Interviewer: The target is a peptidylprolyl isomerase from an Actinomycetes bacterium.

Target sequence: MVGQKVGARILVSADVTEQQGTWILFVFDITDAQDIPTSASGTPVTPPAGLPVVTVVDGVPTITPPTGTPPTTLVSQVLIKGNGPVITSGQTVLMQYTGMIWASGKVFDSSWGGAPVEFPVGVGQVIPGFDEGLVGQTIGSRVLLVIPPEKGYGTDGNAQAGIAGTDTLIFVVDLLLAS

Starting minibinder: RRFGFRFEIDVFIYARGERYHFRIYSRIDRFEPEFDFALVFKVGDRYRRLKLKLSFDFRLVYDRLRRRRELEFYFRFRYDDIDFKIKLRIRRVR

Computed backbone of the complex, before any changes:
Amino acid sequence: MVGQKVGARILVSADVTEQQGTWILFVFDITDAQDIPTSASGTPVTPPAGLPVVTVVDGVPTITPPTGTPPTTLVSQVLIKGNGPVITSGQTVLMQYTGMIWASGKVFDSSWGGAPVEFPVGVGQVIPGFDEGLVGQTIGSRVLLVIPPEKGYGTDGNAQAGIAGTDTLIFVVDLLLAS
Amino acid sequence: RRFGFRFEIDVFIYARGERYHFRIYSRIDRFEPEFDFALVFKVGDRYRRLKLKLSFDFRLVYDRLRRRRELEFYFRFRYDDIDFKIKLRIRRVR
Repeated sequence: MVGQKVGARILVSADVTEQQGTWILFVFDITDAQDIPTSASGTPVTPPAGLPVVTVVDGVPTITPPTGTPPTTLVSQVLIKGNGPVITSGQTVLMQYTGMIWASGKVFDSSWGGAPVEFPVGVGQVIPGFDEGLVGQTIGSRVLLVIPPEKGYGTDGNAQAGIAGTDTLIFVVDLLLAS
Repeated sequence: RRFGFRFEIDVFIYARGERYHFRIYSRIDRFEPEFDFALVFKVGDRYRRLKLKLSFDFRLVYDRLRRRRELEFYFRFRYDDIDFKIKLRIRRVR
């Protein structure tokens, strides 16, 4: 069995693109097929005061621009506790997210409105705040991340995204599937 | 003379009146006749992920590319309620 779902094998005969009559057999295997949940599902959790407020607008988790001084350490706060498996380092996770710069309140990136995005977690392919904040969370969860610069893009920032080297980042992440 | 390959896969998906197009690239400096890829697309009101593996006899492809710069293949098949049209282009590179 490949992955969590039973796959199917599709045998496809050679196309007529070969002018010399040589046939080549191509085999397509569907090794996994999964329906992806649209959003987090589980038990709501009331976060402590002082964190950015997240509301749902037309099905999309929306961050209210915060006021005041951001936390200086990484925050990984569950907003919905999912009932799915625990995420371990090295797993690939399908998610939906919104990212905001604390200081400006500007959303610099969002996956909502399009397909869920897939990232390996815990292996340094995303910013450290993602790796550290998501490993150990459960599938189905909605997680609020508040990421200080040293766990984000560092002192260099990310000029293309408008992120300065001193910017704290806010993410709200729906963890939909893992493989 | 030895040469590398570049291949380009265009996947067209038709499901429940929705149409999607994916383009996948790869370069192969050695013969590996097996490719895994994942496609995420919407069917009705939900997203679906399919993982596909494409396998073929690399030696036959290599032998043909000794005489041609490019090969193109076209595939059509149906899985579940999803229609696939796939264009595979394999090009010789230096």

Designer: Every structure and outcome here is a computer prediction, with nothing measured in an assay.

Interviewer: Binder Tyr47, on strand 4, touches target Ile36 and Gly114 through Pro116, while neighbouring strand residue Ser55 pairs backbones with target Val27. With Tyr47Ala and Ser55Phe, would binding suffer?

Designer: No, it is predicted to hold steady, so the starting design remains the incumbent. Both backbone pairings survive. Ala47 still touches target Ile36 and Pro116, and Phe55 rests against Val27. The tyrosine ring may be dispensable, or the phenylalanine may compensate.

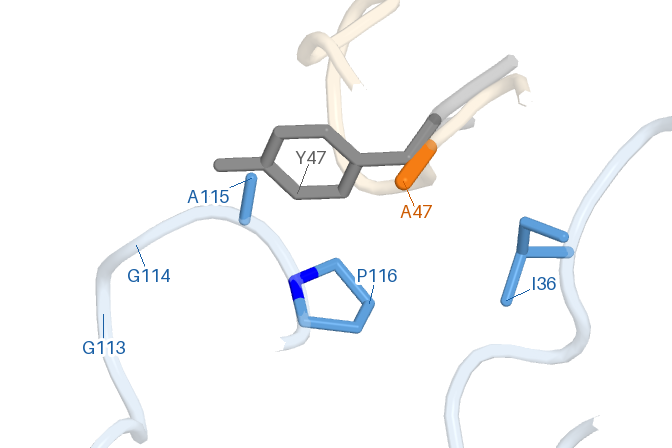
Tyr47Ala near target Ile36 and Pro116, with the old side chain gray, the new one orange and target residues blue. These views use one predicted model apiece and draw its polar contacts as dashes; a bond that most other predictions lack is treated as absent in the text.

Interviewer: Would Tyr47Lys make the binder better, together with Tyr74Arg at a strand 5 position without steady target contact?

Designer: Probably not; it looks far worse, with no reliable binding arrangement predicted. Lysine's charge may suit the nonpolar surface at target Ile36 and Pro116 poorly, but Arg74 could also be responsible.

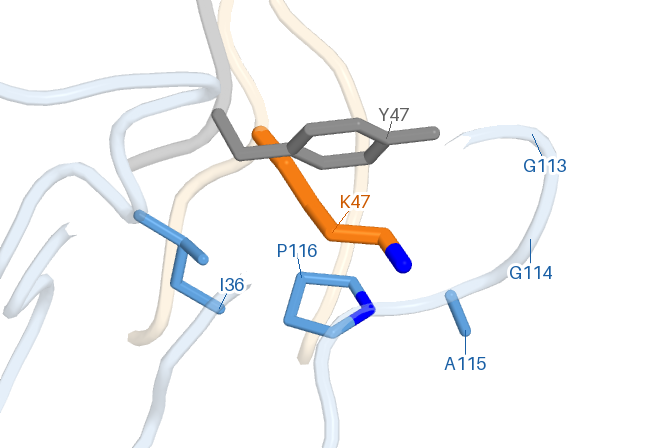
Tyr47Lys beside target Ile36, Ala115 and Pro116.

Interviewer: Verdict on Tyr47Ile and Ser55Thr, at the positions paired with target Ile36 and Val27?

Designer: Neutral, as modelled. Both pairings persist, and Ile47 lies against target Ile36, Thr38 and Pro116. These branched residues favor strands, which plausibly preserves the backbone register.

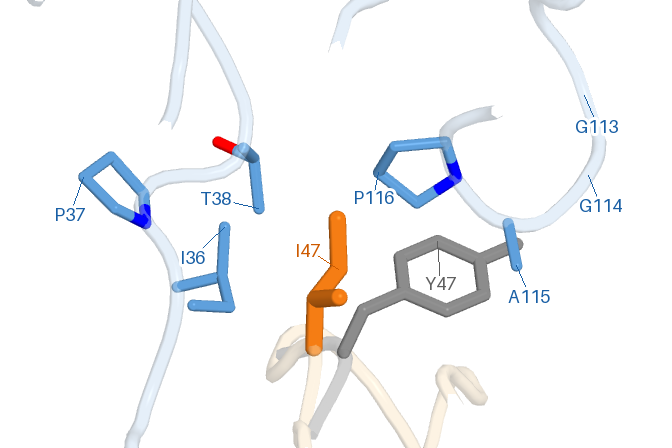
Tyr47Ile among target Ile36, Thr38 and Pro116.

Interviewer: Assess whether Tyr47His, Leu50Val, Val61Lys and Arg68Val damage binding. Binder Leu50 touches target Ala33, helix residue Val61 touches target Ile24, and loop residue Arg68 has no steady partner.

Designer: They do; predicted binding suffers. His47 and Val50 keep similar neighbours, but Lys61 moves to target Trp23, and binder Leu60 loses Ile24. Disturbing the helix's hydrophobic packing may be the cost, though no substitution is isolated.

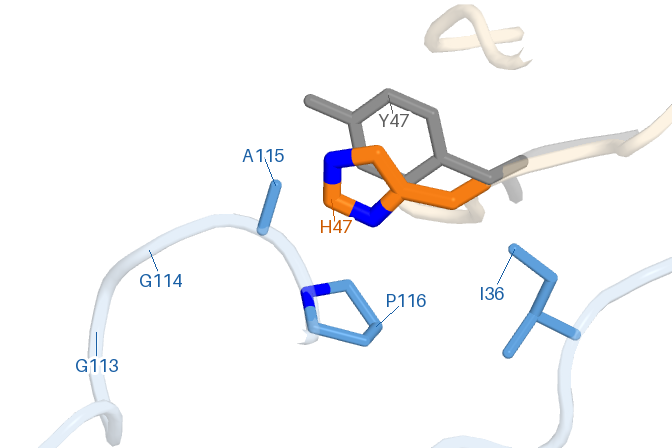
Tyr47His near target Ile36, Ala115 and Pro116.

Interviewer: Binder Arg49, on strand 4, forms salt bridges with target Asp32 and Glu118; Asp83, on strand 6, makes no steady contact. Is the Arg49Trp, Asp83Glu variant stronger or weaker?

Designer: Stronger, by prediction, and it becomes the incumbent. Trp49 keeps the backbone pairing with target Gln34, hydrogen-bonds to Glu118 and spreads across Ile36, Leu94 and Leu177 through Ser179. Burying that broad ring probably outweighs the lost salt bridges. Glu83 stays off the interface, although its contribution isn't separated.

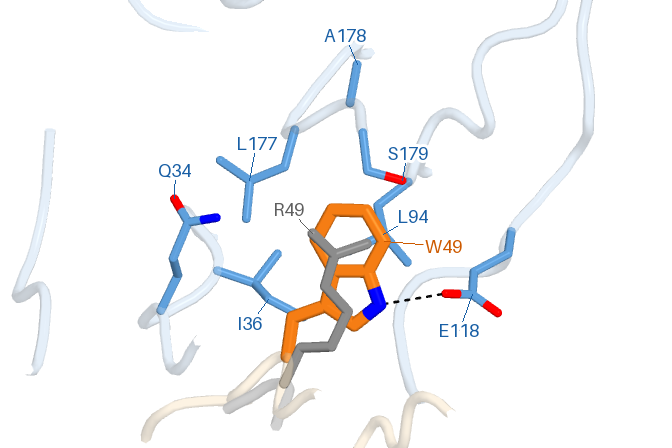
Arg49Trp among target Leu94, Glu118 and Leu177.

Interviewer: Are Tyr47Asn, Leu54Arg, Arg78Lys and Asp80Gln an upgrade? Binder Leu54, on strand 4, sits against target Phe26 and Phe28; Arg78 grazes target Ile10, and Asp80 has no steady partner.

Designer: No, they're a large predicted downgrade, leaving no trustworthy complex. Putting a charge against the target's phenylalanines is my main suspect, but the other substitutions could contribute.

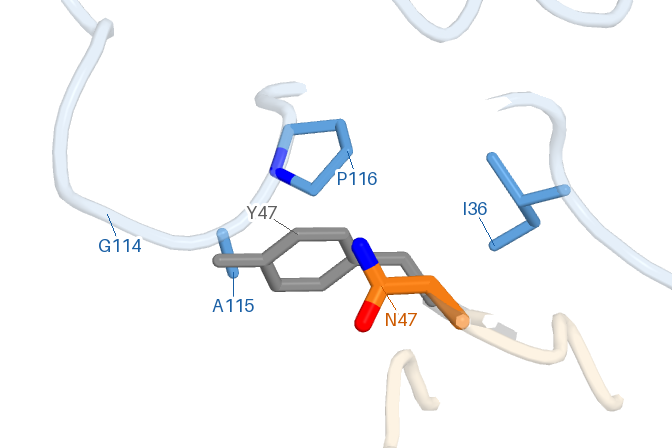
Tyr47Asn beside target Ile36 and Pro116.

Interviewer: Binder Arg64, on the helix, touches target Val16 and Thr17 and hydrogen-bonds to Thr22. If Arg64Thr were made with Trp49Phe, changing the ring beside target Glu118, would binding suffer?

Designer: Yes, it is expected to. Phe49 keeps its backbone pairing but packs only against target Leu177, and Thr64 touches only Val16. Neither retains its predecessor's side-chain hydrogen bond, so either could explain the decline.

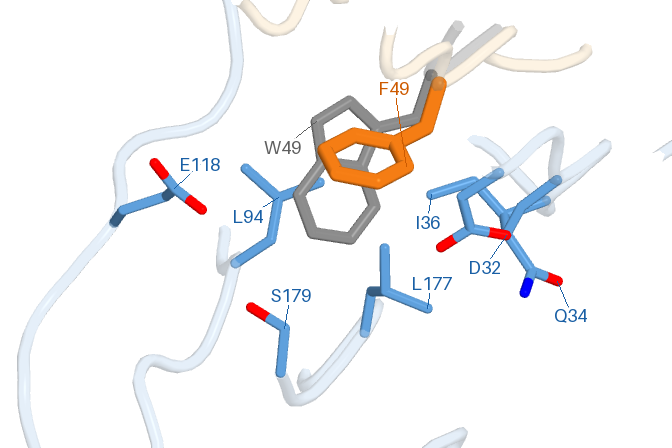
Trp49Phe near target Glu118 and Leu177.

Interviewer: Would Tyr47Ile, Phe56Trp, Phe75Ala and Asp80Glu make the binder better? Binder Phe56, in a loop, touches target Phe26, while Phe75, on strand 5, covers target Val12, Phe26 and Phe28.

Designer: Probably not; it looks unchanged in the prediction. Ile47 again meets target Thr38, Trp56 keeps Phe26, Ala75 retains only Val12, and Glu80 has no steady contact. The larger tryptophan might offset the missing ring, but the contacts don't establish that.

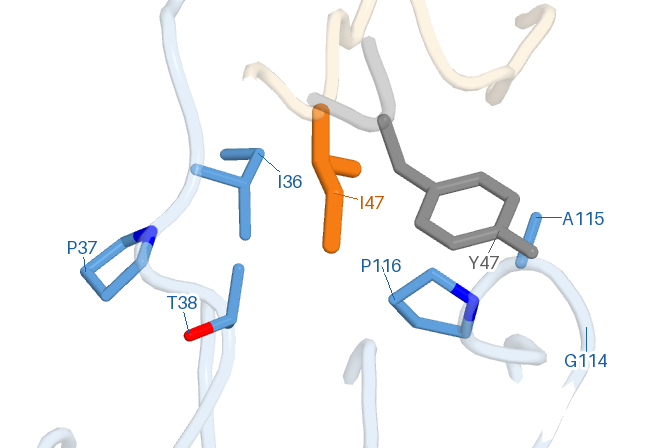
Tyr47Ile beside target Ile36, Thr38 and Pro116.

Interviewer: Verdict on Arg6Asp, Ala15Val, Trp49Arg and Leu60Arg? The first two lie on strand 1 without steady contacts; binder Trp49 covers target Leu94 and Leu177, and helix residue Leu60 touches target Ile24.

Designer: Detrimental, computationally. Arg49 regains a salt bridge with target Asp32 but loses the bond to Glu118. Arg60 leaves Ile24 and only brushes Gly21 through Trp23. Both arginines replace hydrophobic packing with charge, a likely cost.

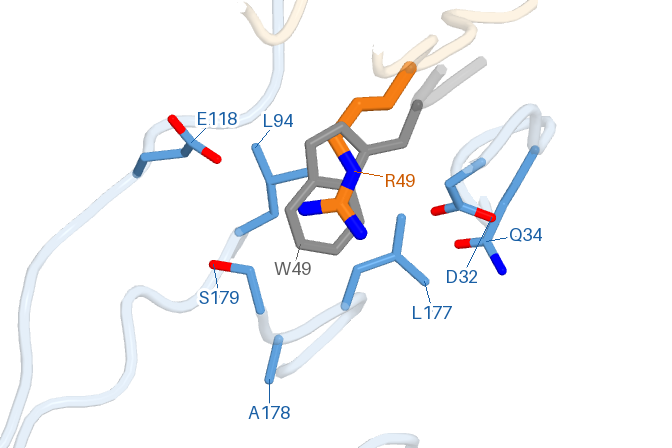
Trp49Arg near target Asp32, Glu118 and Leu177.

Interviewer: Assess whether Trp49Tyr damages binding at that same site, alongside Glu72Arg, a strand 5 position with no steady target contact.

Designer: It doesn't; modelled binding is stable, and the incumbent stays. Tyr49 contacts target Asp32, Ile36, Leu94 and Leu177 and hydrogen-bonds to Ser179, while Arg72 finds no steady partner. Set beside the phenylalanine variant, this suggests the site prefers a ring with a polar group.

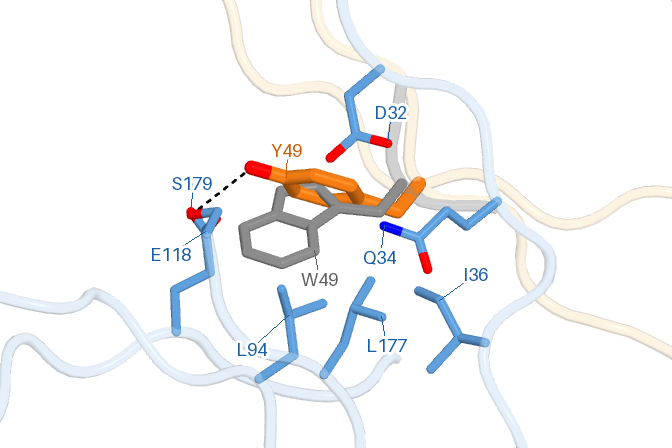
Trp49Tyr among target Leu94, Leu177 and Ser179.

Interviewer: Binder Leu50 now touches target Ile30, and Arg64 sits by target Val16, Thr17 and Thr22. Is the Leu50Arg, Arg64Tyr variant stronger or weaker?

Designer: Much weaker, by prediction, and the binder shifts position. Arg50 trades target Ile30 for a salt bridge with Asp35, and Tyr64 meets Val16 and Ile24. Binder Trp49 loses target Leu94. The new contacts apparently don't repay the displacement, which either substitution could cause.

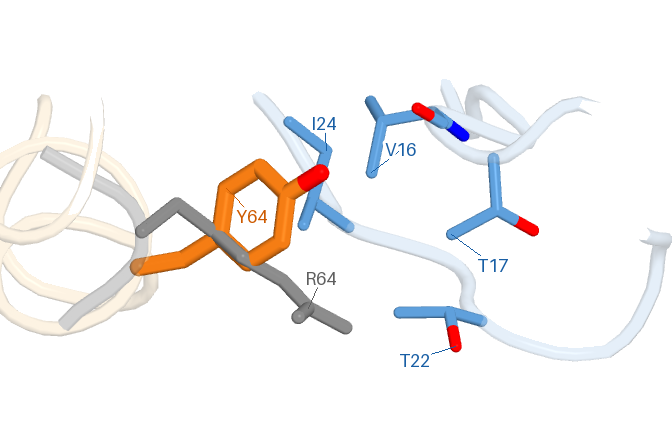
Arg64Tyr near target Val16, Thr22 and Ile24, with the old binder laid onto the new pose.

Interviewer: Are Lys53Gly and Asp80Gly an upgrade? Binder Lys53, on strand 4, pairs backbones with target Asp29 and touches Thr31; Asp80 is a loop residue without steady contact.

Designer: No, they're a predicted downgrade. Gly53 keeps the pairing but loses target Thr31, and binder Lys51 loses some contact with target Thr31 and Asp32. Glycine's flexibility may loosen the strand, though Gly80 could matter too.

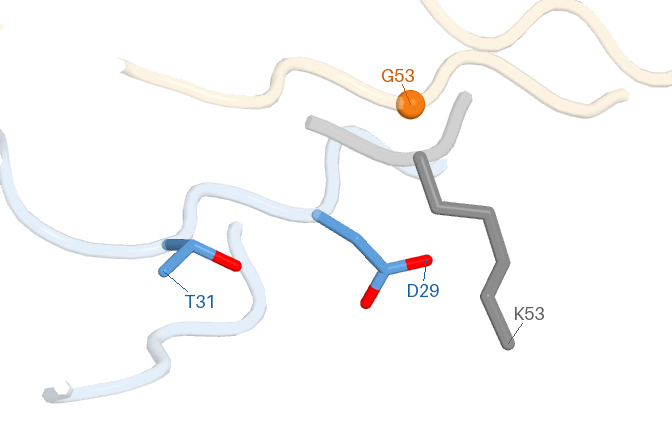
Lys53Gly beside target Asp29 and Thr31.

Interviewer: If Lys51Ala, Leu54Asp, Phe73Leu and Phe75Glu were made, would binding suffer? Binder Lys51 pairs with target Thr31 and Asp32. The others all touch target Phe26, with Leu54 and Phe75 also reaching Phe28.

Designer: Yes, severely in the prediction, which yields no dependable placement. Burying acidic groups against those aromatic rings is probably costly. Position 75 accepted alanine in an earlier combination, so charge may matter more than lost bulk.

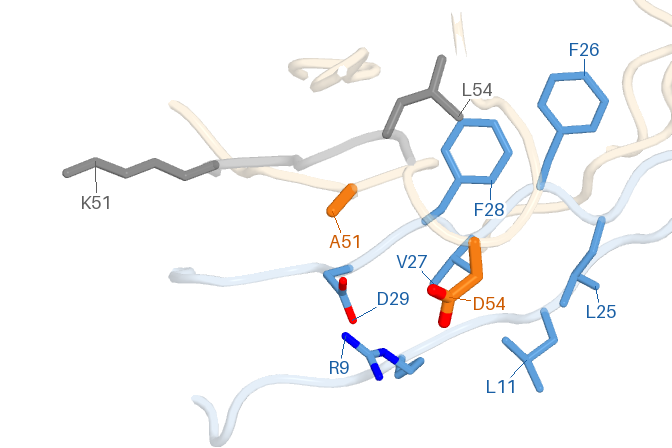
Lys51Ala and Leu54Asp near target Phe26, Phe28 and Asp29, with the variant laid onto the earlier design's pose.

Interviewer: Would Phe56Leu and Tyr79Val make the binder better? Binder Phe56 touches target Phe26, and Tyr79, on strand 5, spans target Ala8 and Ile30.

Designer: Probably not; predicted binding looks far worse. Leu56 still touches target Phe26, but Val79 loses Ala8, and binder Leu50 loses target Ile30. Smaller side chains may leave gaps, although these modest contact changes don't fully explain so large a drop.

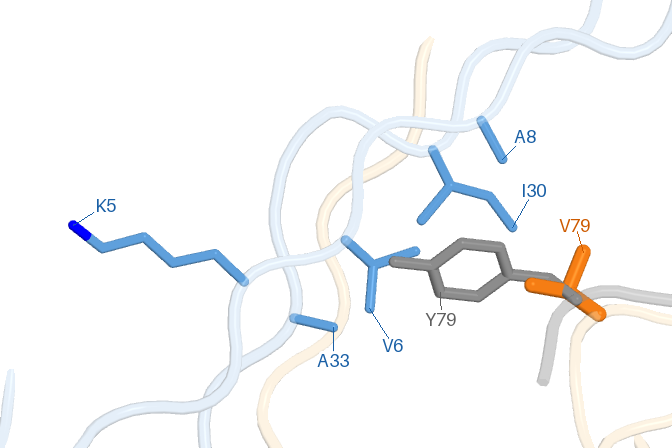
Tyr79Val near target Ala8 and Ile30.

Interviewer: Verdict on Ala38Val, Leu50Ile, Arg64Ile and Arg68Gln? Binder Ala38, on strand 3, grazes target Glu118, and Leu50 touches target Ile30. Arg64 hydrogen-bonds to target Thr22, and Arg68 now forms a salt bridge with target Glu18.

Designer: Beneficial, as computed, so all four enter the new incumbent. Val38 and Ile50 keep their neighbours, Ile64 packs against target Val16 and Ile24, and Gln68 merely skims Val16. A compact hydrophobic residue plausibly suits position 64. However, Tyr64 reached the same target residues in a variant that fared badly, and no substitution can take sole credit.

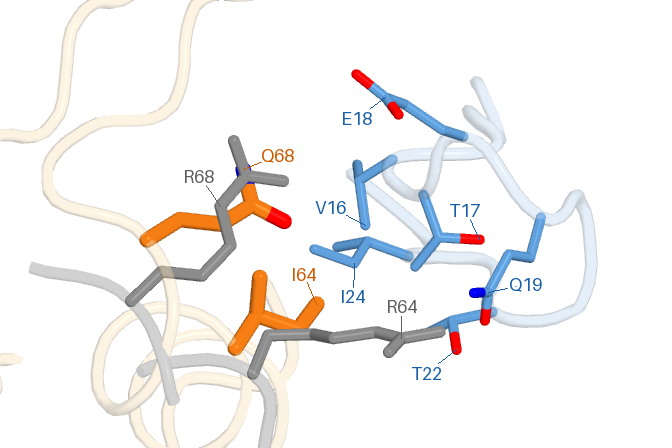
Arg64Ile and Arg68Gln near target Val16, Glu18 and Ile24.

Interviewer: Assess whether Tyr47Thr, Trp49Ile, Ser55Trp and Tyr79Phe damage binding. Binder Tyr47 now hydrogen-bonds to target Gln96, and Trp49 to target Glu118. Ser55 pairs with target Val27, and Tyr79 covers target Ala8, Ile30 and Ala33.

Designer: They do; modelled binding suffers. Thr47 hydrogen-bonds to target Thr38 instead, Trp55 adds packing on Val27, and Phe79 keeps the tyrosine's contacts. Ile49 loses target Glu118, Leu177 and Ser179, which seems the likeliest cost, along with Tyr47's lost packing.

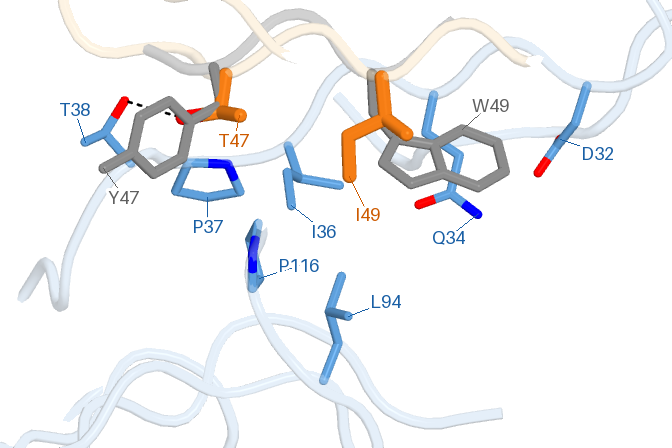
Tyr47Thr and Trp49Ile near target Gln34, Thr38 and Pro116.

Interviewer: Is the Trp49Arg, Gln68Arg variant stronger or weaker? Binder Trp49 lies against target Asp32, Gln34, Leu177 and Ser179, while Gln68 just brushes target Val16.

Designer: Much weaker, by prediction. Arg49 forms a salt bridge with target Glu118 and touches Ile36 and Leu177, while Arg68 only grazes Asp15. Again, charge pairing seems a poor replacement for the tryptophan ring, though Arg68 may share the blame.

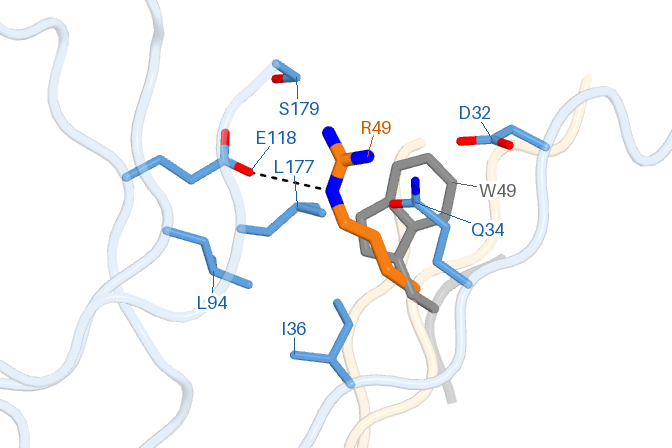
Trp49Arg near target Ile36, Glu118 and Leu177.

Interviewer: Which design comes out best overall?

Designer: The one carrying Ala38Val, Arg49Trp, Leu50Ile, Arg64Ile, Arg68Gln and Asp83Glu. It has a confidently modelled interface and is predicted to bind far better than the start.

Final sequence: RRFGFRFEIDVFIYARGERYHFRIYSRIDRFEPEFDFVLVFKVGDRYRWIKLKLSFDFRLVYDILRRQRELEFYFRFRYDDIEFKIKLRIRRVR

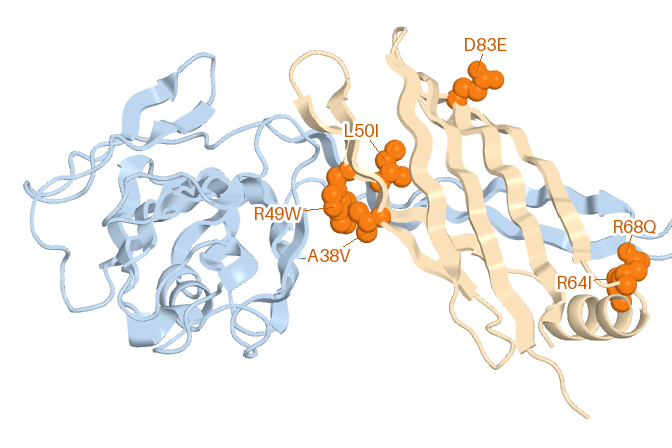
The final complex, with the target pale blue, the binder pale orange and side chains that differ from the start as orange spheres.

Interviewer: What does this target want from a binder?

Designer: The predictions favor a strand, binder residues 47 to 55, paired backbone to backbone with the target's stretch from Val27 to Ile36. At binder position 49 they favor an aromatic ring that can hydrogen-bond, tryptophan or tyrosine, beside target Glu118, Leu177 and Ser179. Positions 47 and 55 appear more forgiving: alanine or isoleucine is tolerated at 47, and phenylalanine or threonine at 55.

They also favor hydrophobic cover for target Phe26, Phe28 and Ile30, supplied by binder Ile50, Leu54 and aromatic residues at 56, 73, 75, 77 and 79, although 75 can shrink in one combination. On the helix, Leu60 and Ile64 suit the nonpolar patch around target Ile24.

The predictions argue against charges at binder positions 50, 54, 60 and 75, glycine within the pairing strand, shrinking 56 and 79 together, and trading the ring at 49 for a salt bridge. Because every variant combines substitutions, each of these preferences remains an inference.